Nanobody substitutions against a haloacid dehalogenase

The target is a haloacid dehalogenase from Verrucomicrobiae.

Target sequence: MRRVTDDHRAKFQRGLALYDLDGTLIAWDTQVLLCDHVLKREGWRRAYLLFFAAFLPAAKILGAEGMKRVFLSYLWRVDRRQLEVWVNELVAEFFPLRCYPAMLEMLQRDRDAGHLTVLASASPEFYVREVGRVLGFDLACGTPVEMGESMPLLPDLVNHKGEEKVRRLSEILGAPPEGIWPNSHGYSDSSADLPMLACCERNTLVNPSQVLTAIGEEKGWEIVRPGKPWQGKAGHLVEVARRITGFGGSSAPG

Starting nanobody, numbered sequentially along the chain: QVQLQESGGGLVQAGGSLRLSCAASRSSFKIYVMNWYRQPPGMQRELVATIYLNDFAIYADSVKGRFTISRDRARNTVYLQMNSLKPEDTGVYYCNARAAKSDDLFIDAYWGQGTQVTVSS

In silico complex, binder last:
Amino acid sequence: MRRVTDDHRAKFQRGLALYDLDGTLIAWDTQVLLCDHVLKREGWRRAYLLFFAAFLPAAKILGAEGMKRVFLSYLWRVDRRQLEVWVNELVAEFFPLRCYPAMLEMLQRDRDAGHLTVLASASPEFYVREVGRVLGFDLACGTPVEMGESMPLLPDLVNHKGEEKVRRLSEILGAPPEGIWPNSHGYSDSSADLPMLACCERNTLVNPSQVLTAIGEEKGWEIVRPGKPWQGKAGHLVEVARRITGFGGSSAPG
Amino acid sequence: QVQLQESGGGLVQAGGSLRLSCAASRSSFKIYVMNWYRQPPGMQRELVATIYLNDFAIYADSVKGRFTISRDRARNTVYLQMNSLKPEDTGVYYCNARAAKSDDLFIDAYWGQGTQVTVSS
């Protein structure tokens, strides 16, 4: 490891900015965007939908982590090089152009203030790293996904969400003194991030859920509501359904 | 490691133009973001322009419409075209690159040594 940590430590002392990805910097769940990208290029992989459907009755037992493993079956047998190619294509297509402009502005303000900027996502780390790099974050982390030379049918992972996100951030950055990182600002759209947000002095909620809105209002947190590319809950469900089946809208020019 | 070399600074009258260049060394590090900063006399360094890997660019409000950041990928060089220069644009201009190698979670910043731009009234 290089001596990069001295520069990052200096930024950390000035301030810490923690950003979630999905629904926070960008309207989409990027996991479904990658799925759509892959299915459009190798159509036979849509067969994963039958596999996923077979596990739906067990969803409560498997939990979010187990169902994420089943979802990732669409990547079965993809080798590291091919995955890298698809990740590079996806990231170039959506970042920064499809990000919320207001959130890019907030990120730039944190960078200008000399804060350590951290992208912390539940999405697979193999592409979250690239997103963070393209957007100019100092640090980017997500869900590590275990793979050998190629992606197994059910890849092993520990979901980088909730308390696990805080545990891993604490491992990398050091535990928050008395539960709060000094000069810290958290950004998220989801109540799943409440453990991370509880470690921040200030928070900004982006299109928060009803539950998270109520908490944010009680605590005096900032709330912003940038426009989304779909209308209402039904529009969102249609968008997700299109993406997980490989029939999402074209991102190509024209 | 990434080494950056700025060039193209100098003395110019208000209303004039300059083009700054920032040549990046070849390395195993992939450059994701290139920035131009400036440090006016007696003031703190401030961001001027950013260019992302996909050539999307952003600018400070004080230079928007007058400055253009661009890239020549074959020469591994980033340019800052500065038009309609004002005395307020005087300062040392620094090139900055954000780059990473392999599967490192951290993204490093690299700086050039700077080039002086002086705009006379």
């Amino acid at each position: 490891m290089r001596r990069v940590t001295d520069d990052h430590r200096a930024k950390f002392q000035r301030g810490l900015a923690l950003y979630d990805l999905d629904g926070t910097l960008i309207a989409w769940d990027t996991q479904v965007l990658l799925c759509d990208h892959v299915l459009k290029r190798e159509g036979w992989r849509r067969a994963y939908l039958l596999f996923f459907a077979a596990f739906l009755p067990a969803a409560k037992i498997l939990g979010a982590e187990g169902m994420k493993r089943v979802f990732l079956s669409y990547l079965w047998r993809v080798d590291r090089r091919q995955l890298e190619v698809w990740v590079n294509e996806l990231v170039a297509e959506f970042f920064p152009l499809r990000c919320y402009p207001a959130m890019l502005e907030m990120l730039q303000r944190d960078r200008d203030a000399g804060h350590l900027t951290v992208l912390a996502s539940a999405s697979p780390e193999f592409y979250v790293r690239e997103v963070g790099r393209v957007l100019g974050f100092d640090l980017a982390c997500g869900t590590p996904v275990e793979m050998g030379e190629s992606m197994p049918l059910l890849p092993d992972l520990v979901n980088h969400k909730g308390e696990e996100k805080v545990r891993r951030l604490s491992e990398i950055l050091g535990a928050p003194p008395e539960g709060i990182w000094p000069n810290s600002h958290g950004y998220s759209d989801s109540s799943a991030d409440l453990p991370m947000l509880a470690c921040c002095e200030r928070n900004t909620l982006v299109n928060p859920s009803q539950v998270l809105t109520a908490i944010g209002e009680e605590k005096g947190w900032e709330i912003v509501r940038p426009g989304k590319p779909w209308q209402g809950k039904a529009g969102h469900l249609v968008e997700v359904a299109r993406r997980i089946t490989g029939f999402g809208g074209s991102s190509a020019p024209g | 490691q990434v080494q950056l070399q700025e060039s193209g600074g100098g003395l110019v009258q208000a209303g004039g133009s300059l083009r700054l260049s920032c040549a990046a060394s070849r390395s195993s590090f992939k450059i994701y973001v290139m920035n131009w900063y400036r440090q006016p006399p007696g003031m703190q360094r401030e961001l001027v322009a950013t260019i992302y890997l996909n050539d999307f660019a952003i600018y400070a409000d004080s230079v928007k419409g007058r400055f253009t950041i661009s890239r020549d990928r074959a020469r591994n060089t980033v340019y800052l075209q500065m038009n309609s220069l004002k005395p307020e644009d005087t300062g040392v201009y620094y090139c900055n690159a954000r780059a990473a190698k392999s599967d490192d979670l951290f993204i490093d910043a690299y700086w050039g040594q700077g080039t002086q731009v002086t705009v006379s009234s």

All structures and effects on binding here are computed predictions, not measurements.

Trial 1 substitutes Y to V at position 52, in CDR2, and D to N at position 108, in CDR3. The pair is predicted to leave the nanobody less able to bind, so the starting design remains the reference. Binder Y52 rests against target P96 and L135, while binder D108 only grazes target H8. The variant cannot be placed reliably. Valine may be too short to cover that nonpolar patch, but the two effects cannot be separated.

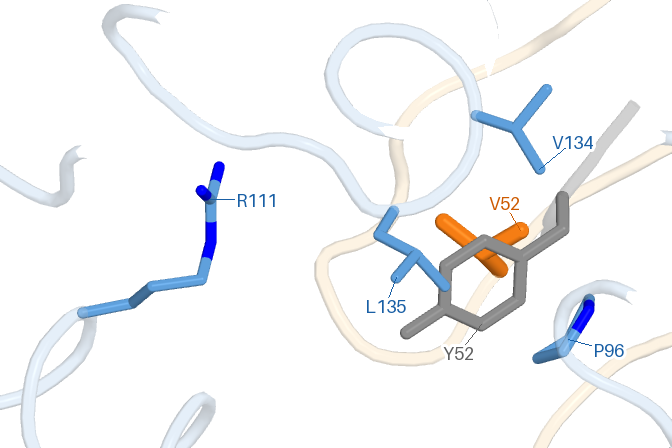
Y to V at position 52, with the old side chain gray, the new one orange, and target P96, R111, V134 and L135 blue. Only one of the repeated predictions is pictured each time, with dashes for its possible hydrogen bonds; the description keeps to bonds found in a majority of the models.

Trial 2 substitutes D to F at position 104 and F to S at position 106, both in CDR3. In the prediction, the variant seems to bind less strongly than the reference. Binder D104 forms a salt bridge with target R2, and binder F106 lies against target H8, L139 and I172. No dependable pose emerges, and losing either the charge or the ring at its original position could be responsible.

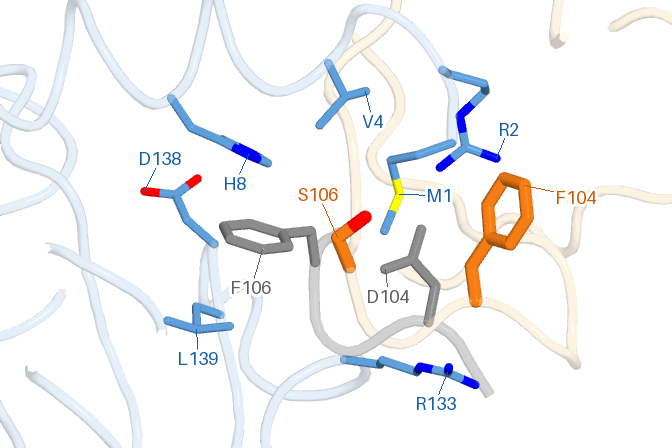
D to F at position 104 and F to S at position 106, overlaid on the reference pose near target R2, H8, R133 and L139.

Trial 3 substitutes V to I at position 33, in CDR1. This makes predicted binding stronger, and the variant becomes the reference. Valine brushes target R133, V134 and G136, and isoleucine extends that light contact to L135, perhaps filling the space better. Elsewhere, binder D103 gains a salt bridge with target R129 and binder F106 meets target R2, while binder L47, Y52 and R98 lose their packing against target Q108, L135 and G136, respectively. The benefit may partly reflect this wider adjustment.

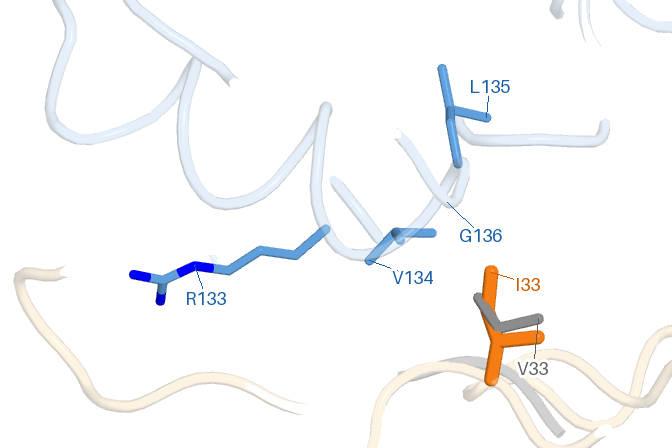
V to I at position 33, beside target R133, V134, L135 and G136.

Trial 4 substitutes Y to Q at position 52. The change is expected to leave the nanobody about as able to bind, and the reference stays. Tyrosine sits against target P96, whereas glutamine finds no lasting partner and the nanobody adopts a different pose. The ring thus appears dispensable, although the contacts do not show what compensates for it.

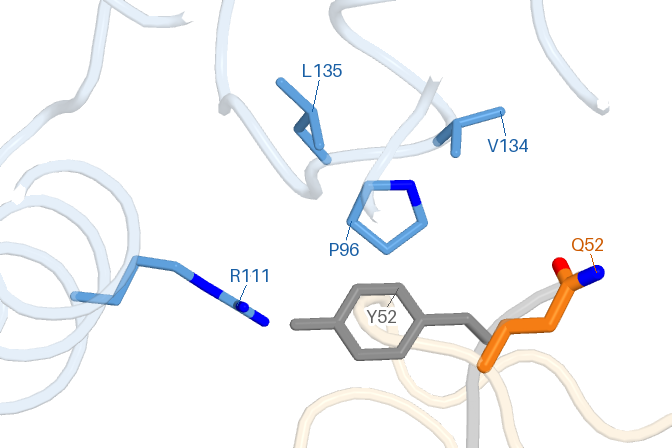
Y to Q at position 52, with target P96, R111, V134 and L135.

Trial 5 substitutes L to Y at position 53, in CDR2, and D to Y at position 108. The modelled variant seems to bind far less strongly than the reference. Binder L53 only skims target V134, but binder D108 forms a salt bridge with target R3 in this reference. The variant has no trustworthy placement. Losing that charge pair or accommodating the added rings could explain the drop.

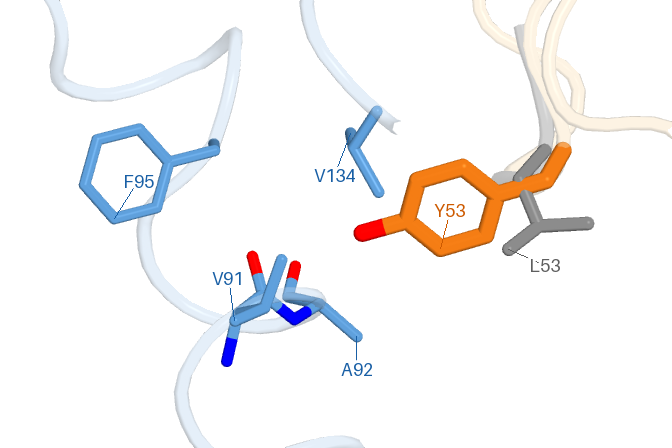
L to Y at position 53, overlaid on the reference pose near target V91, A92, F95 and V134.

Trial 6 substitutes I to L at position 107, in CDR3. This makes predicted binding much weaker. Binder I107 presses against target R133, and its backbone hydrogen bonds to target H8 and the backbone of target D138. With leucine, the model cannot settle on a complex. Isoleucine branches close to the main chain and favors an extended conformation, so it may hold the loop in the shape this pairing needs.

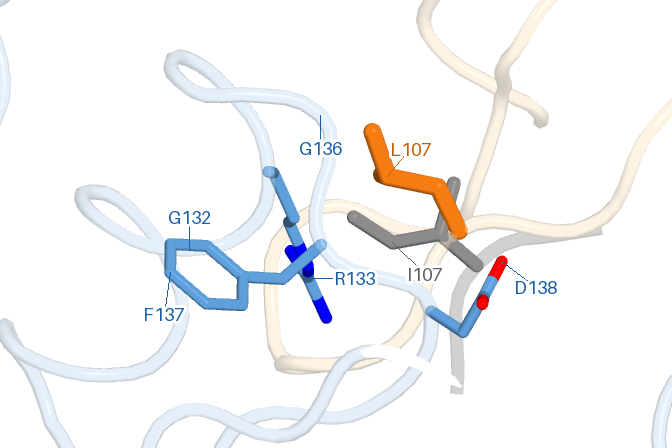
I to L at position 107, overlaid on the reference pose near target R133, F137 and D138.

Trial 7 combines L to Y at position 53 with I to L at position 107. The combination is predicted to leave the nanobody far less able to bind, and its pose is uncertain. Binder L53 has only a glancing contact with target V134, while binder I107 engages target H8, R133 and D138. Leucine at 107 already causes a large loss alone, and tyrosine at 53 does not rescue it.

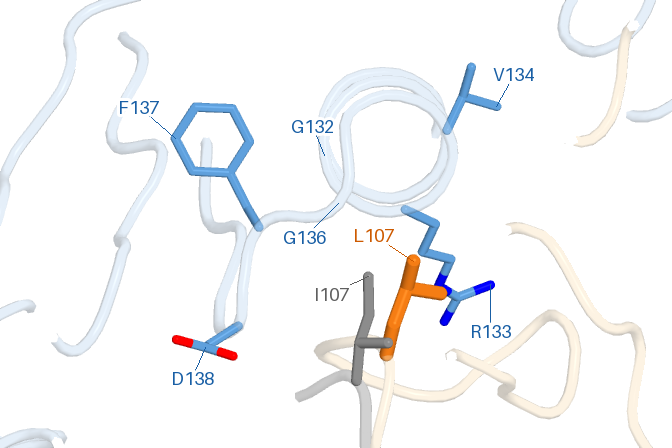
I to L at position 107, overlaid on the reference pose beside target R133, V134 and D138.

Trial 8 substitutes L to Y at position 53 and L to D at position 105, in CDR3. The computed variant seems to bind more strongly than the reference and replaces it. Binder L105 lies against target R2, E125 and R129, with a backbone hydrogen bond to target A140. Aspartate trades these for a salt bridge with target R129, plausibly a better match for such charged surroundings. Binder Y53 makes no persistent contact.

Elsewhere, binder I33 settles against target L135, and Y37 in the binder framework gains hydrogen bonds to target Q108 and D112. Binder Y32 lets go of target E130, and binder A100 stops packing against target R133. Neither substitution is tested alone, so the credit belongs to the pair.

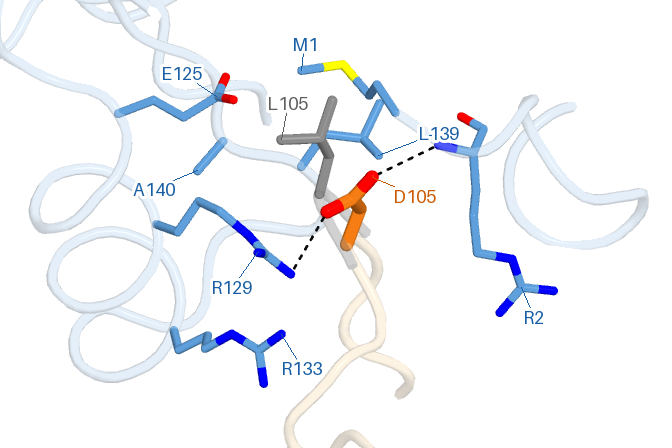
L to D at position 105, with target R2, E125, R129 and A140.

Trial 9 substitutes Y to I at position 32, in CDR1, and Y to T at position 52. Together they make predicted binding much weaker. Binder Y32 hydrogen bonds to target R133 and lies along R133 and V134, while binder Y52 covers target P96 and L135. No convincing complex forms. Since glutamine is tolerated at 52 in an earlier reference, suspicion leans toward losing the ring and hydroxyl at 32, but this trial does not isolate it.

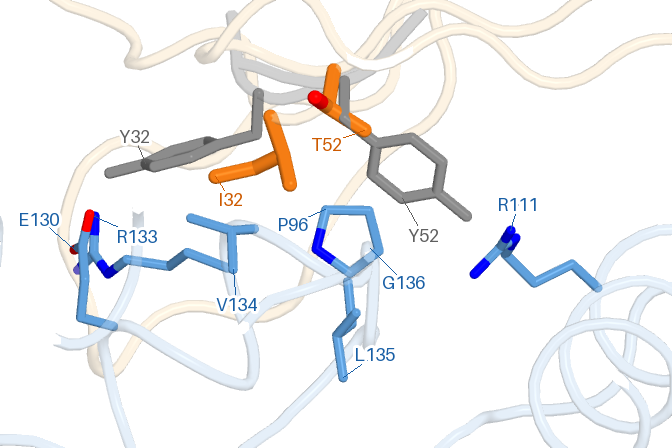
Y to I at position 32 and Y to T at position 52, overlaid on the reference pose near target P96, R133, V134 and L135.

Trial 10 substitutes F to W at position 56 and I to A at position 58, both in CDR2. They are expected to leave the nanobody far less able to bind. Binder F56 nestles against target P96 and L97, and binder I58 just reaches target L104. The new contacts cannot be read with confidence. Tryptophan may be too bulky for its patch, or alanine may remove useful support.

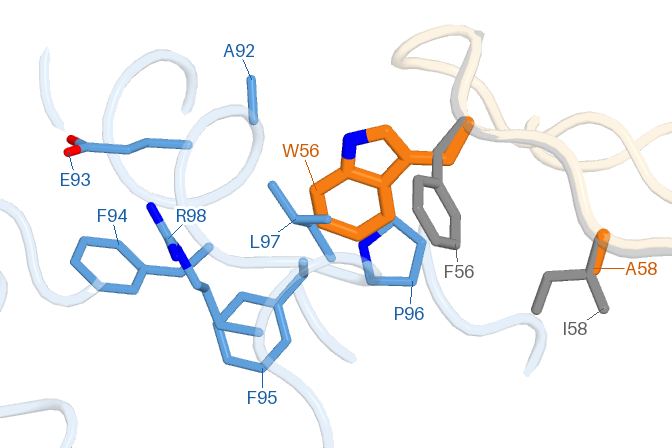
F to W at position 56 and I to A at position 58, overlaid on the reference pose near target F95, P96 and L97.

Trial 11 substitutes I to L at position 107, now with binder Y53 and D105 present. In the model, this variant seems to bind far less strongly than the reference. Binder I107 still rests on target R133 and pairs backbones with target D138, and leucine again leaves the pose unresolved. The preference for isoleucine's shape evidently survives the nearby change at 105.

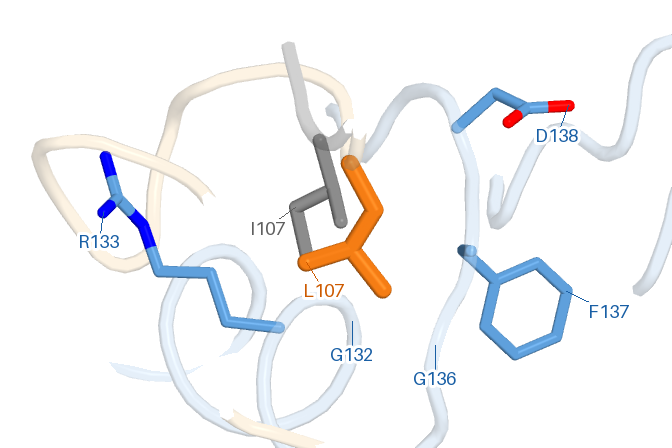
I to L at position 107, overlaid on the reference pose with target G132, R133, G136 and D138.

Trial 12 substitutes I to V at position 33 and S to D at position 102, in CDR3. The pair makes computed binding much weaker, with no reliable placement. Binder I33 contacts target L135, and the backbone of binder S102 hydrogen bonds to target R133. Valine undoes an earlier gain, and aspartate may also disturb the loop, though their shares are unknown.

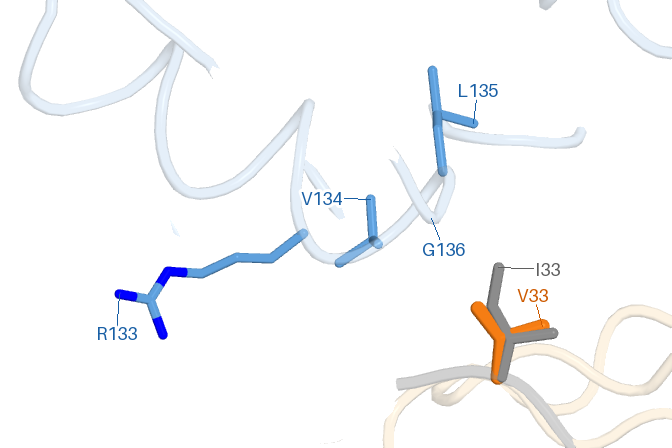
I to V at position 33, overlaid on the reference pose near target V134, L135 and G136.

Trial 13 substitutes S to P at position 102. This is predicted to leave the nanobody far less able to bind. Serine holds target R133 through a backbone hydrogen bond, whereas the proline variant finds no clear pose. Proline lacks an amide hydrogen and restricts the main chain, either of which could upset this stretch of CDR3.

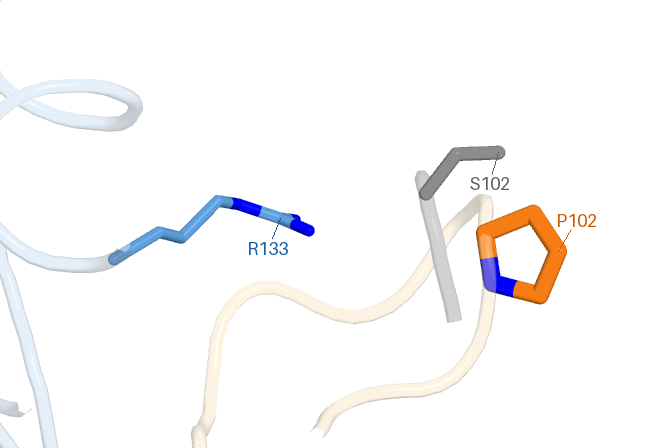
S to P at position 102, overlaid on the reference pose beside target R133.

Trial 14 substitutes I to L at position 33. The modelled variant seems to bind less strongly than the reference. Isoleucine sits against target L135, while leucine only brushes target R111, V134, L135 and G136. With both the smaller valine and the equally sized leucine faring worse, the site appears to select for branching as well as volume.

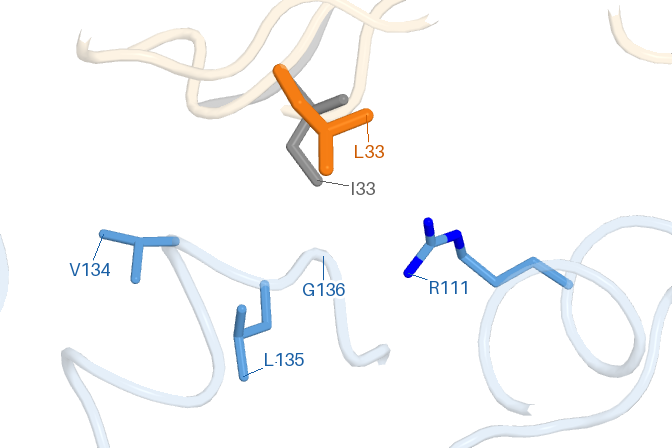
I to L at position 33, with target R111, V134, L135 and G136.

Trial 15 substitutes I to R at position 58 and A to D at position 109, in CDR3. Together they make predicted binding much stronger, and both are kept. Where isoleucine hardly reaches target L104, binder R58 lies against it, probably using the nonpolar part of its long side chain. Binder A109 has no regular partner, but D109 forms a salt bridge with target K11. Either gain could matter. They come despite binder Y52 losing its packing against target L135 and binder D105 losing its salt bridge with target R129.

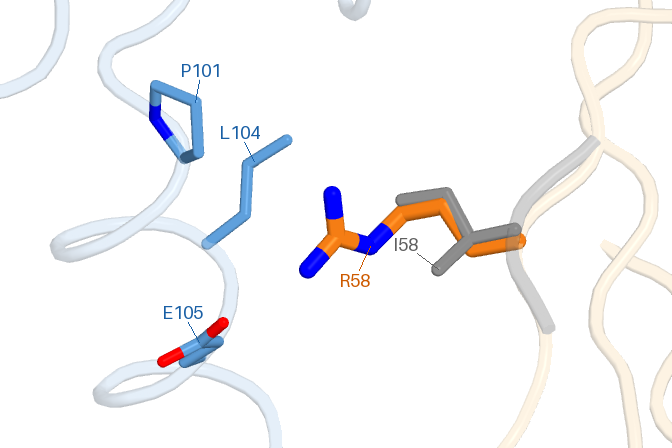
I to R at position 58, with target P101, L104 and E105.

The best design overall carries I33, Y53, R58, D105 and D109. Its interface is modelled with confidence, and it is predicted to bind far better than the start.

Final sequence: QVQLQESGGGLVQAGGSLRLSCAASRSSFKIYIMNWYRQPPGMQRELVATIYYNDFARYADSVKGRFTISRDRARNTVYLQMNSLKPEDTGVYYCNARAAKSDDDFIDDYWGQGTQVTVSS

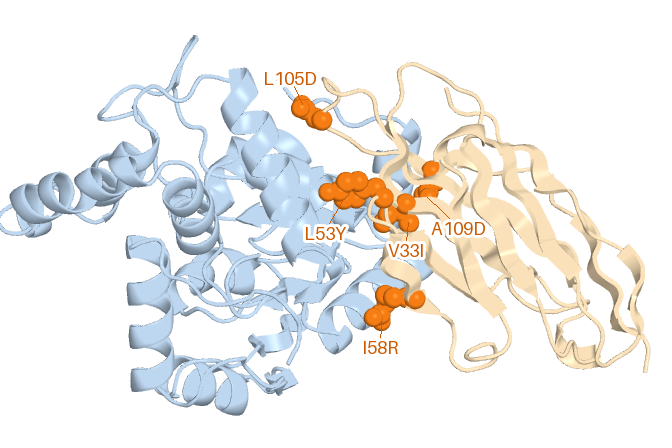
The final complex, with the target pale blue, the binder pale orange and the side chains that differ from the start as orange spheres.

The predictions favor a binder whose CDR3 backbone hydrogen bonds to target R129, R133 and D138, with isoleucine at 107 and serine retained at 102. They also favor isoleucine at binder position 33, against target L135. The best design keeps aromatic side chains at binder Y32, against target R133 and V134, at F56, against target P96 and L97, and at F106, against target V4, H8 and L139, although these are only tested in pairs. Binder position 52 tolerates glutamine, with a changed pose.

Around this core, the favored design keeps salt bridges from binder K30 to target E130 and from binder R98 to target D138. It adds a long side chain at 58 against target L104 together with an acid at 109 facing target K11. It also pairs an acid at 105 with tyrosine at 53, which reaches target A92 and V134 in the final model. The predictions disfavor leucine at 107, leucine or valine at 33, and proline at 102. At these binder positions, precise shape appears to matter more than nonpolar character alone.